The target is a DUF2971 domain-containing protein from Chryseobacterium, and the starting design is an 82-residue helical minibinder.

Target sequence: MSLFKFKNAKSINDFNRDIQTILDDKIWFSGIESLNEPFEKVYSTKSFDEYDGTEEIVTNFFIPLREHINEYFEKVGILSLCGRNTNLVMWSHYADNHKGYCIEYNLNLDEMNSLNFETEDEVFLFEVEYDNSPIDFLSLPSNFQFYLRRKNKLWEYENEFRFISSKQRLHNIPKNSIKAIYLGANVNNIVNNTFLNLCKEKNIKLYQTYLSNNSYELKFKKIF

Starting design: SIEELEELLLKAAAEGDIEAGERYVEEAVDEAEESGSEFDLIQAFIALLKFYVAFLRNPDNKSPEAVKRLREFVKEQQERLS

The two are predicted to dock like this:
């Protein structure tokens, strides 16, 4: 399944680092503070209000437990990817008003976990669920990292997928996981020439995006 | 797995079987402590809290003796979280 990462090229130092990361077959997992929604780790505790006779234990046990959960979330690494490369808001907001680029990944989770086995950085994947209400703490059965799975419905246009790791660092990705790179409609010559050379060297497909004259659609032209 | 633990705990809560619930949680906490896994330890305590709430939500389970025993068990496990 193809997933997409939008990138800007504003800072030469950040751009050079990002290019090197591509050359090294790696990808960065960020901390939870890098997410764009301040309610990303919010969950509802409304269901606790319904239990008579348990208030002291729930309060005294739940509150310390909640602190441990929050401390753990500060340690996890998150890779956010999109399900589509055609969203104009994403290009404007995350790719520096179409001056940046977008990377198409096809990441095999089993291979990725095998490559990162020695560091014990197990990675798992979920599609973000969008709702107007946060997840209730007691209603979800399985993995407590599941609380990172819900986002406000206003962000539904992102079509976000999250890879979660126990660590915030560069992770190895399988060779050939990058299927294509898409240049923004407004890229400069430096960015263009950099990706011409990079994609030729790594045998990655390269596309130029452009805006249609007849609709609010992105079009793609294959460079090679 | 955590899914298996939660299924067992929900069944124990529905049946009013405190001893089974306590056994399943204790085993999970012991395993997490032995492995040094912070993730697994937090998971086990979430499961304990869910078991406690599910058990008391069933009105057939609300004897004073059962509530007292469950409260004591939760307190004992809470000390291990610290």
């Amino acid at each position: 399944m193809s997933l997409f990462k939008f990138k800007n090229a504003k800072s030469i130092n950040d751009f050079n680092r990002d290019i090197q990361t591509i050359l090294d077959d790696k990808i960065w997992f960020s901390g939870i503070e890098s997410l764009n929604e301040p309610f990303e780790k919010v969950y509802s505790t409304k269901s606790f209000d319904e239990y008579d006779g348990t208030e002291e234990i729930v309060t005294n046990f739940f509150i310390p437990l909640r602190e441990h959960i929050n401390e753990y979330f500060e340690k996890v690494g998150i890779l956010s990817l999109c399900g589509r490369n055609t969203n104009l808001v994403m290009w404007s907001h995350y790719a520096d008003n179409h001056k940046g680029y977008c990377i198409e990944y096809n990441l095999n989770l089993d291979e990725m976990n095998s490559l990162n086995f020695e560091t014990e950085d197990e990675v798992f994947l979920f599609e973000v669920e969008y709702d107007n209400s946060p997840i209730d703490f007691l209603s979800l059965p399985s993995n407590f990292q599941f609380y990172l799975r819900r986002k406000n419905k206003l962000w539904e246009y992102e079509n976000e997928f999250r890879f979660i790791s126990s660590k915030q660092r560069l992770h190895n990705i399988p060779k050939n996981s990058i299927k294509a790179i898409y240049l923004g409609a407004n890229v400069n010559n430096i960015v263009n020439n950099t990706f011409l050379n990079l994609c030729k060297e790594k045998n990655i497909k390269l596309y130029q995006t452009y805006l249609s004259n007849n609709s609010y659609e992105l079009k793609f032209k294959k460079i090679f | 797995s955590i899914e298996e633990l939660e299924e067992l705990l929900l069944k124990a809560a529905a049946e009013g079987d405190i001893e089974a619930g306590e056994r399943y949680v204790e085993e999970a906490v012991d395993e997490a402590e032995e492995s040094g896994s912070e993730f697994d330890l937090i998971q086990a305590f979430i499961a304990l809290l869910k078991f406690y709430v599910a058990f008391l939500r069933n009105p057939d389970n609300k004897s004073p003796e059962a509530v007292k025993r469950l409260r004591e068990f939760v307190k004992e496990q809470q000390e291990r979280l610290s």

The binder's third helix does most of the work, laying F39, I42, F45, I46 and L49 across a hydrophobic target surface that includes F61, L65, Y72 and F144. Its fourth helix rests beside target F61, and its first reaches the loop around target S142. Every structure, gain and loss described here is a computed estimate, not a measurement.

The first candidate is I2V+V53A+L56Y. Binder I2 touches target S142, binder V53 lies against target F48 and L138, and binder L56 has no steady partner. The combination is predicted to be neutral, so the starting design remains the current lead. The valine keeps the S142 contact, the alanine trades target F48 for Y51, and the tyrosine hydrogen-bonds to the backbone of target D52. Small gains and losses may cancel.

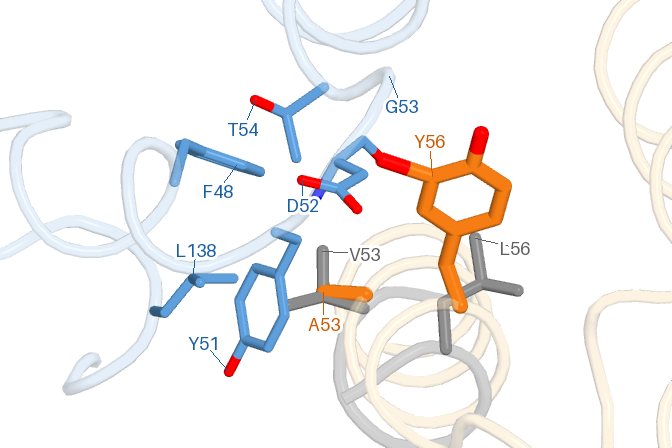
V53A and L56Y near target F48, Y51, D52 and L138, with old side chains in gray, new ones in orange and target residues in blue. Dashes in these pictures mark polar contacts in a single prediction; the discussion ignores those that don't recur across predictions.

Next comes E38G+K50I+R57L. Binder E38 leans on target Y72 and forms a salt bridge with target K75. Binder K50 meets target L138 and hydrogen-bonds to the L140 backbone, while binder R57 rests on target Y51. Predicted affinity falls sharply, and no reliable binding pose emerges. The new side chains cannot make those polar bonds, and glycine may also loosen the helix.

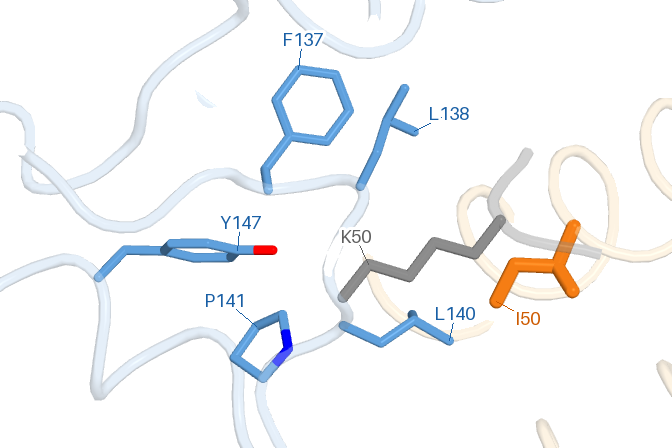
K50I beside target F137, L138, L140 and P141.

E6Q+Q43L+L49I alters binder E6, which bonds to the backbone of target S142; Q43, which touches target N143 and F144; and L49, which nestles among target F48, F61, F62, L65 and F137. The result is a predicted loss. The glutamine touches S142 without the bond, the leucine keeps only F144, and the isoleucine keeps only L65 and F137. Isoleucine branches close to the backbone and may fit this aromatic pocket less well.

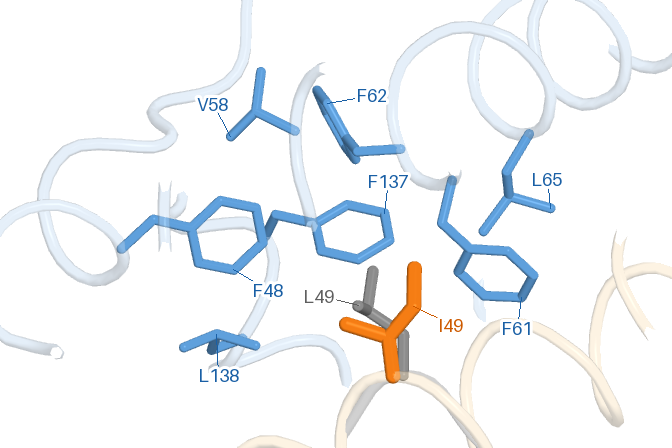
L49I among target F48, F61, F62, L65 and F137.

In V25A+R71F+V74L, binder V25 and R71 start without steady target contacts, and binder V74 touches target F61. The set is predicted to be beneficial and becomes the current lead. The new phenylalanine lies against target E56 and N60, the leucine stays on F61, and the alanine makes no steady contact. A ring covering more of the target's helix is a plausible explanation, though the edits are not tested separately.

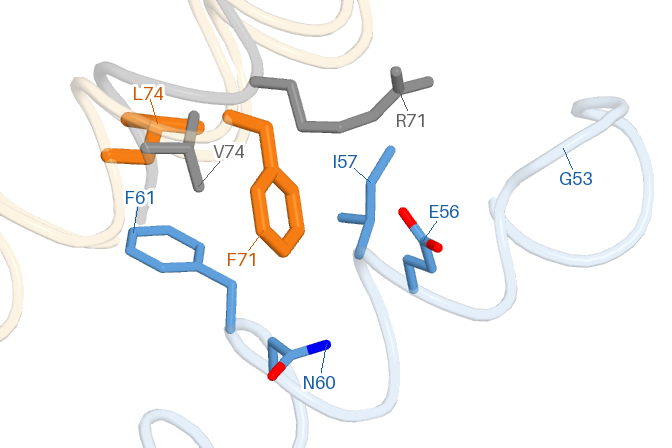
R71F and V74L beside target E56, I57, N60 and F61.

I42H+L56D+R57P is built on that lead, where binder I42 sits among target H68, I69, Y72 and F144. Binder L56 and R57 both touch target Y51, and the arginine also bonds to the backbone of target S47. A large predicted loss follows, with no trustworthy pose. Histidine brings polarity into a greasy site, aspartate replaces a hydrophobic contact, and proline disrupts helices, so any of them could be responsible.

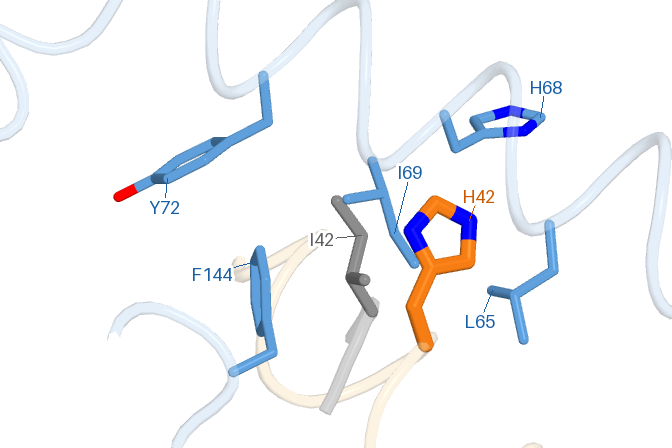
I42H laid onto the lead's pose, with target L65, H68, I69, Y72 and F144.

The following candidate is V53E+Q78E+L81A. Binder V53 touches target L138, binder Q78 meets target F61 and bonds to the N60 backbone, and binder L81 covers target L65 and H68. Predicted affinity falls. The glutamate at 53 adds contacts with target F48 and Y51, but the one at 78 only grazes the surface, and the alanine loses steady contact. Unlike glutamine, a charged glutamate cannot donate a hydrogen bond, which may contribute.

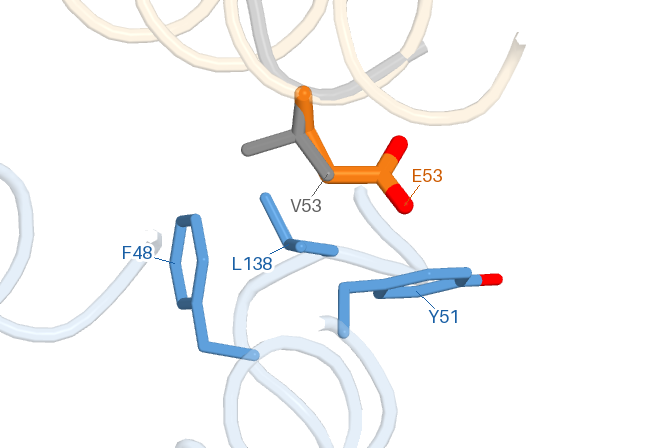
V53E near target F48, Y51 and L138.

F39I+Q43H+L48W replaces binder F39, which spans target Y72, N143, F144 and Q145; Q43, now hydrogen-bonded to target S142; and L48, now without a steady partner. The combination is predicted to be strongly deleterious. The isoleucine reaches only F144, and the tryptophan just brushes target F61. The histidine touches S142 through F144 and bonds to the F144 backbone, which may not make up for losing the broad ring at 39.

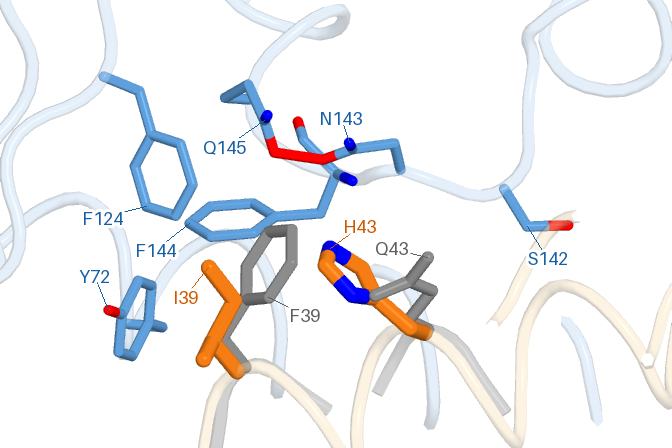
F39I and Q43H with target Y72 and S142 through Q145.

With E6Q+E38L+F39L, the edits fall on binder E6, resting on target S142; E38, paired with target K75; and that same F39 ring. Predicted affinity drops steeply. The glutamine stays on S142. Leucine 38 touches target H68, E71 and Y72 but cannot form the salt bridge, while leucine 39 retains only Y72 and F144. The missing charge pair and reduced coverage are both likely costs.

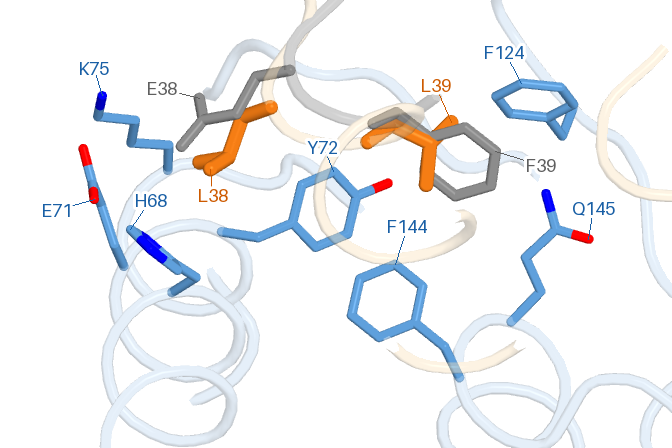
F39L and E38L near target H68, E71, Y72, K75 and F144.

F39E+F45K+Y52E exchanges aromatic binder residues for charged ones: F39 by target Y72 and F144, F45 on target L65, and Y52 on target I57. The predicted loss is large, and the binder finds no dependable pose. Burying charges against these largely nonpolar partners would mean stripping away their water for little return.

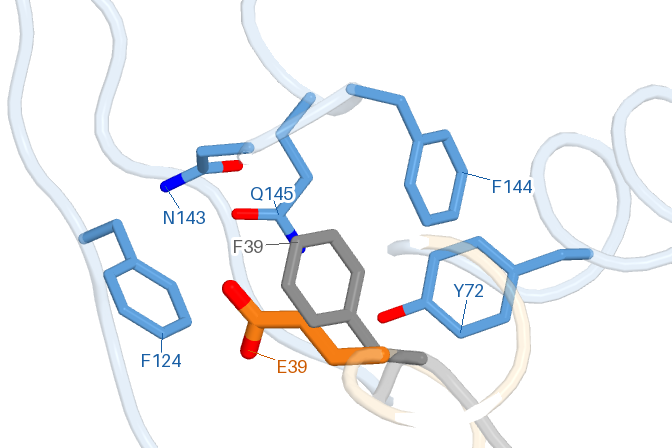
F39E laid onto the lead's pose, with target Y72, N143, F144 and Q145.

Then comes Q43P+L49V+Y52W. Binder Q43 bonds to target S142, binder L49 contacts target F48, F62, F137 and L138, and binder Y52 lies on target I57. Together the edits are predicted to be highly deleterious. The tryptophan keeps I57, but the valine gives up F137 and L138 while picking up target F61. Proline touches S142 and F144 without hydrogen bonds and probably strains the main binding helix.

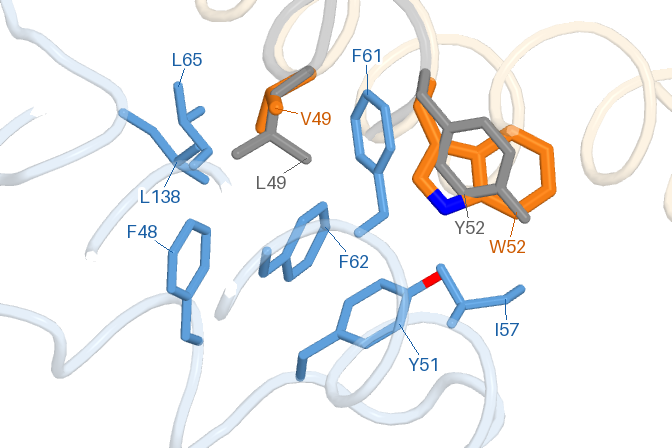
L49V and Y52W near target F48, I57, F61, F62 and L138.

L41R+N58R+S82N works at the margins: binder L41 and N58 have no steady target contact, and S82 only skims target H68. Predicted affinity rises, and this candidate takes over as the current lead. The arginines make no steady contact either, and the asparagine still skims H68. Elsewhere, binder Q43 gains a bond to the backbone of target F144, but the edited residues' own contacts do not explain the gain.

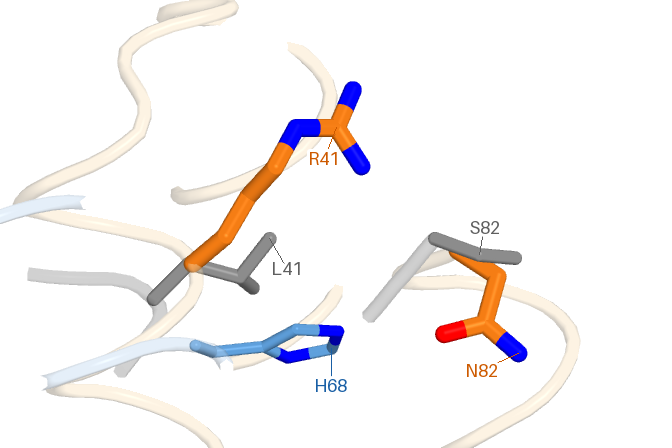
S82N and L41R with target H68.

K11Q+E38L+K75R starts from this new lead. Binder K11 has no steady partner, and binder E38 holds target Y72 and K75. The binder's own K75 touches target F61 and hydrogen-bonds to target N60. The outcome is a predicted loss. The glutamine stays off the interface, the leucine keeps Y72 without the salt bridge, and the arginine keeps F61 without the hydrogen bond. Either missing bond could matter.

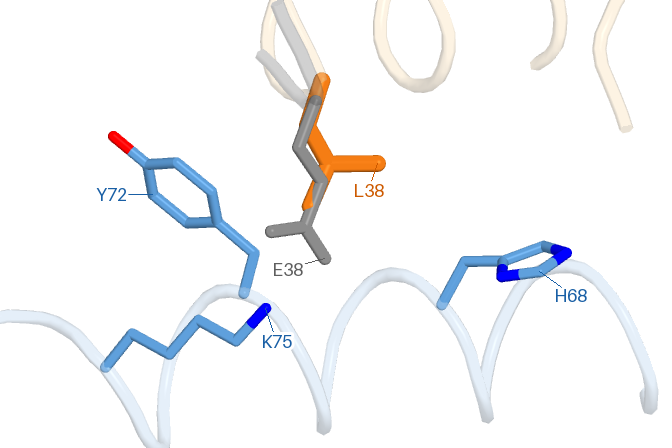
E38L beside target H68, Y72 and K75.

E26D+E38L+K75R makes the same replacements at the binder's salt-bridging E38 and hydrogen-bonding K75, and shortens binder E26, which has no steady target contact. This too is predicted to be deleterious. The aspartate finds no partner and the same bonds disappear, pointing toward the shared edits.

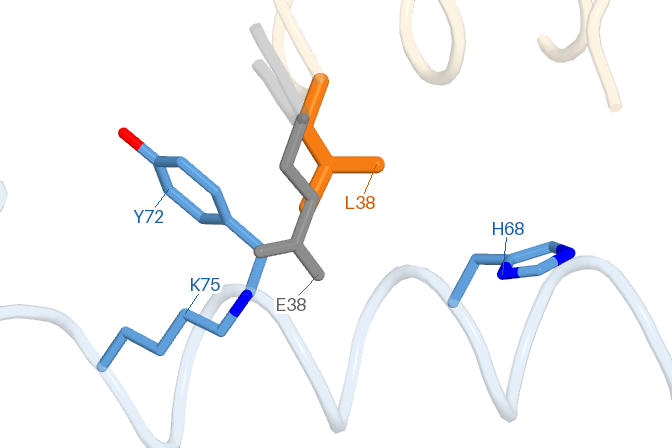
E38L with target H68, Y72 and K75.

E38L+L48V+K75R combines that pair with an edit at binder L48, which also lacks a steady partner. Predicted affinity again falls. The valine adds no contact, but this time the arginine preserves the bond to target N60. The broken salt bridge is therefore the stronger suspect, although E38L is never tried alone.

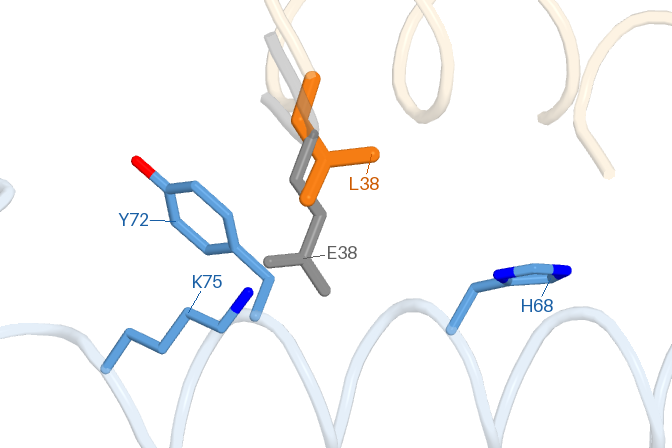
E38L near target H68, Y72 and K75.

E38T+L49H+Y52F changes binder E38, at target Y72 and K75; L49, on target F61 and F62; and Y52, on target I57. A large predicted loss results, and the binder shifts position. The threonine ends up by target D121 and S166, the histidine on L65 and the phenylalanine on F61. Removing the salt bridge while putting a polar ring in the hydrophobic center may unseat the helix.

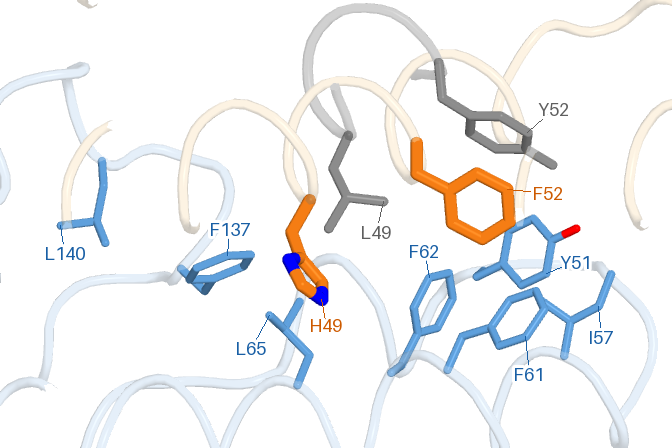
L49H and Y52F with target I57, F61, F62 and L65.

The best design overall carries V25A+R71F+V74L and L41R+N58R+S82N. Its modelled interface is confident, and its predicted gain over the start is large.

Final design: SIEELEELLLKAAAEGDIEAGERYAEEAVDEAEESGSEFDRIQAFIALLKFYVAFLRRPDNKSPEAVKRLFEFLKEQQERLN

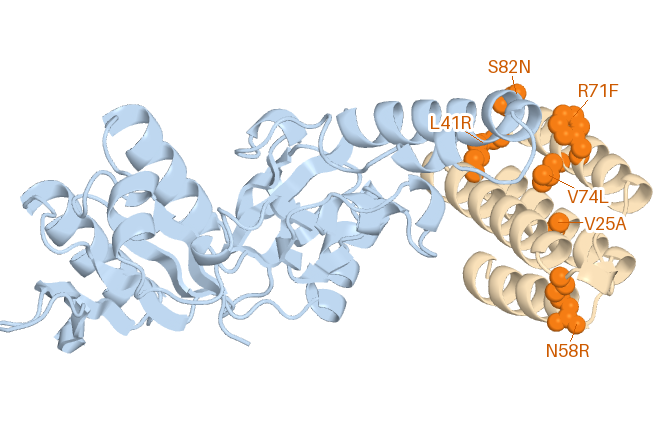
The whole final complex, with the target in pale blue, the binder in pale orange and side chains that differ from the start as orange spheres.

Since every candidate combines edits, lessons about single positions are inferences. The predictions favor a hydrophobic stripe on the binder's third helix: a broad ring at 39 and isoleucine at 42 against target Y72 and F144, phenylalanine at 45 and isoleucine at 46 over target L65, leucine at 49 against target F61 and F62, and tyrosine at 52 on target I57. On the fourth helix, they favor phenylalanine at 71 together with leucine at 74, around target F61.

At the rim, they favor keeping polar partners: binder E38 for target K75, binder Q43 and K50 for the target loop from L140 to F144, and binder K75 and Q78 for target N60. They argue against charges or histidine at the stripe's core positions, smaller side chains at 39, early branching at 49, proline in the binding helix, and giving up the salt bridge at 38.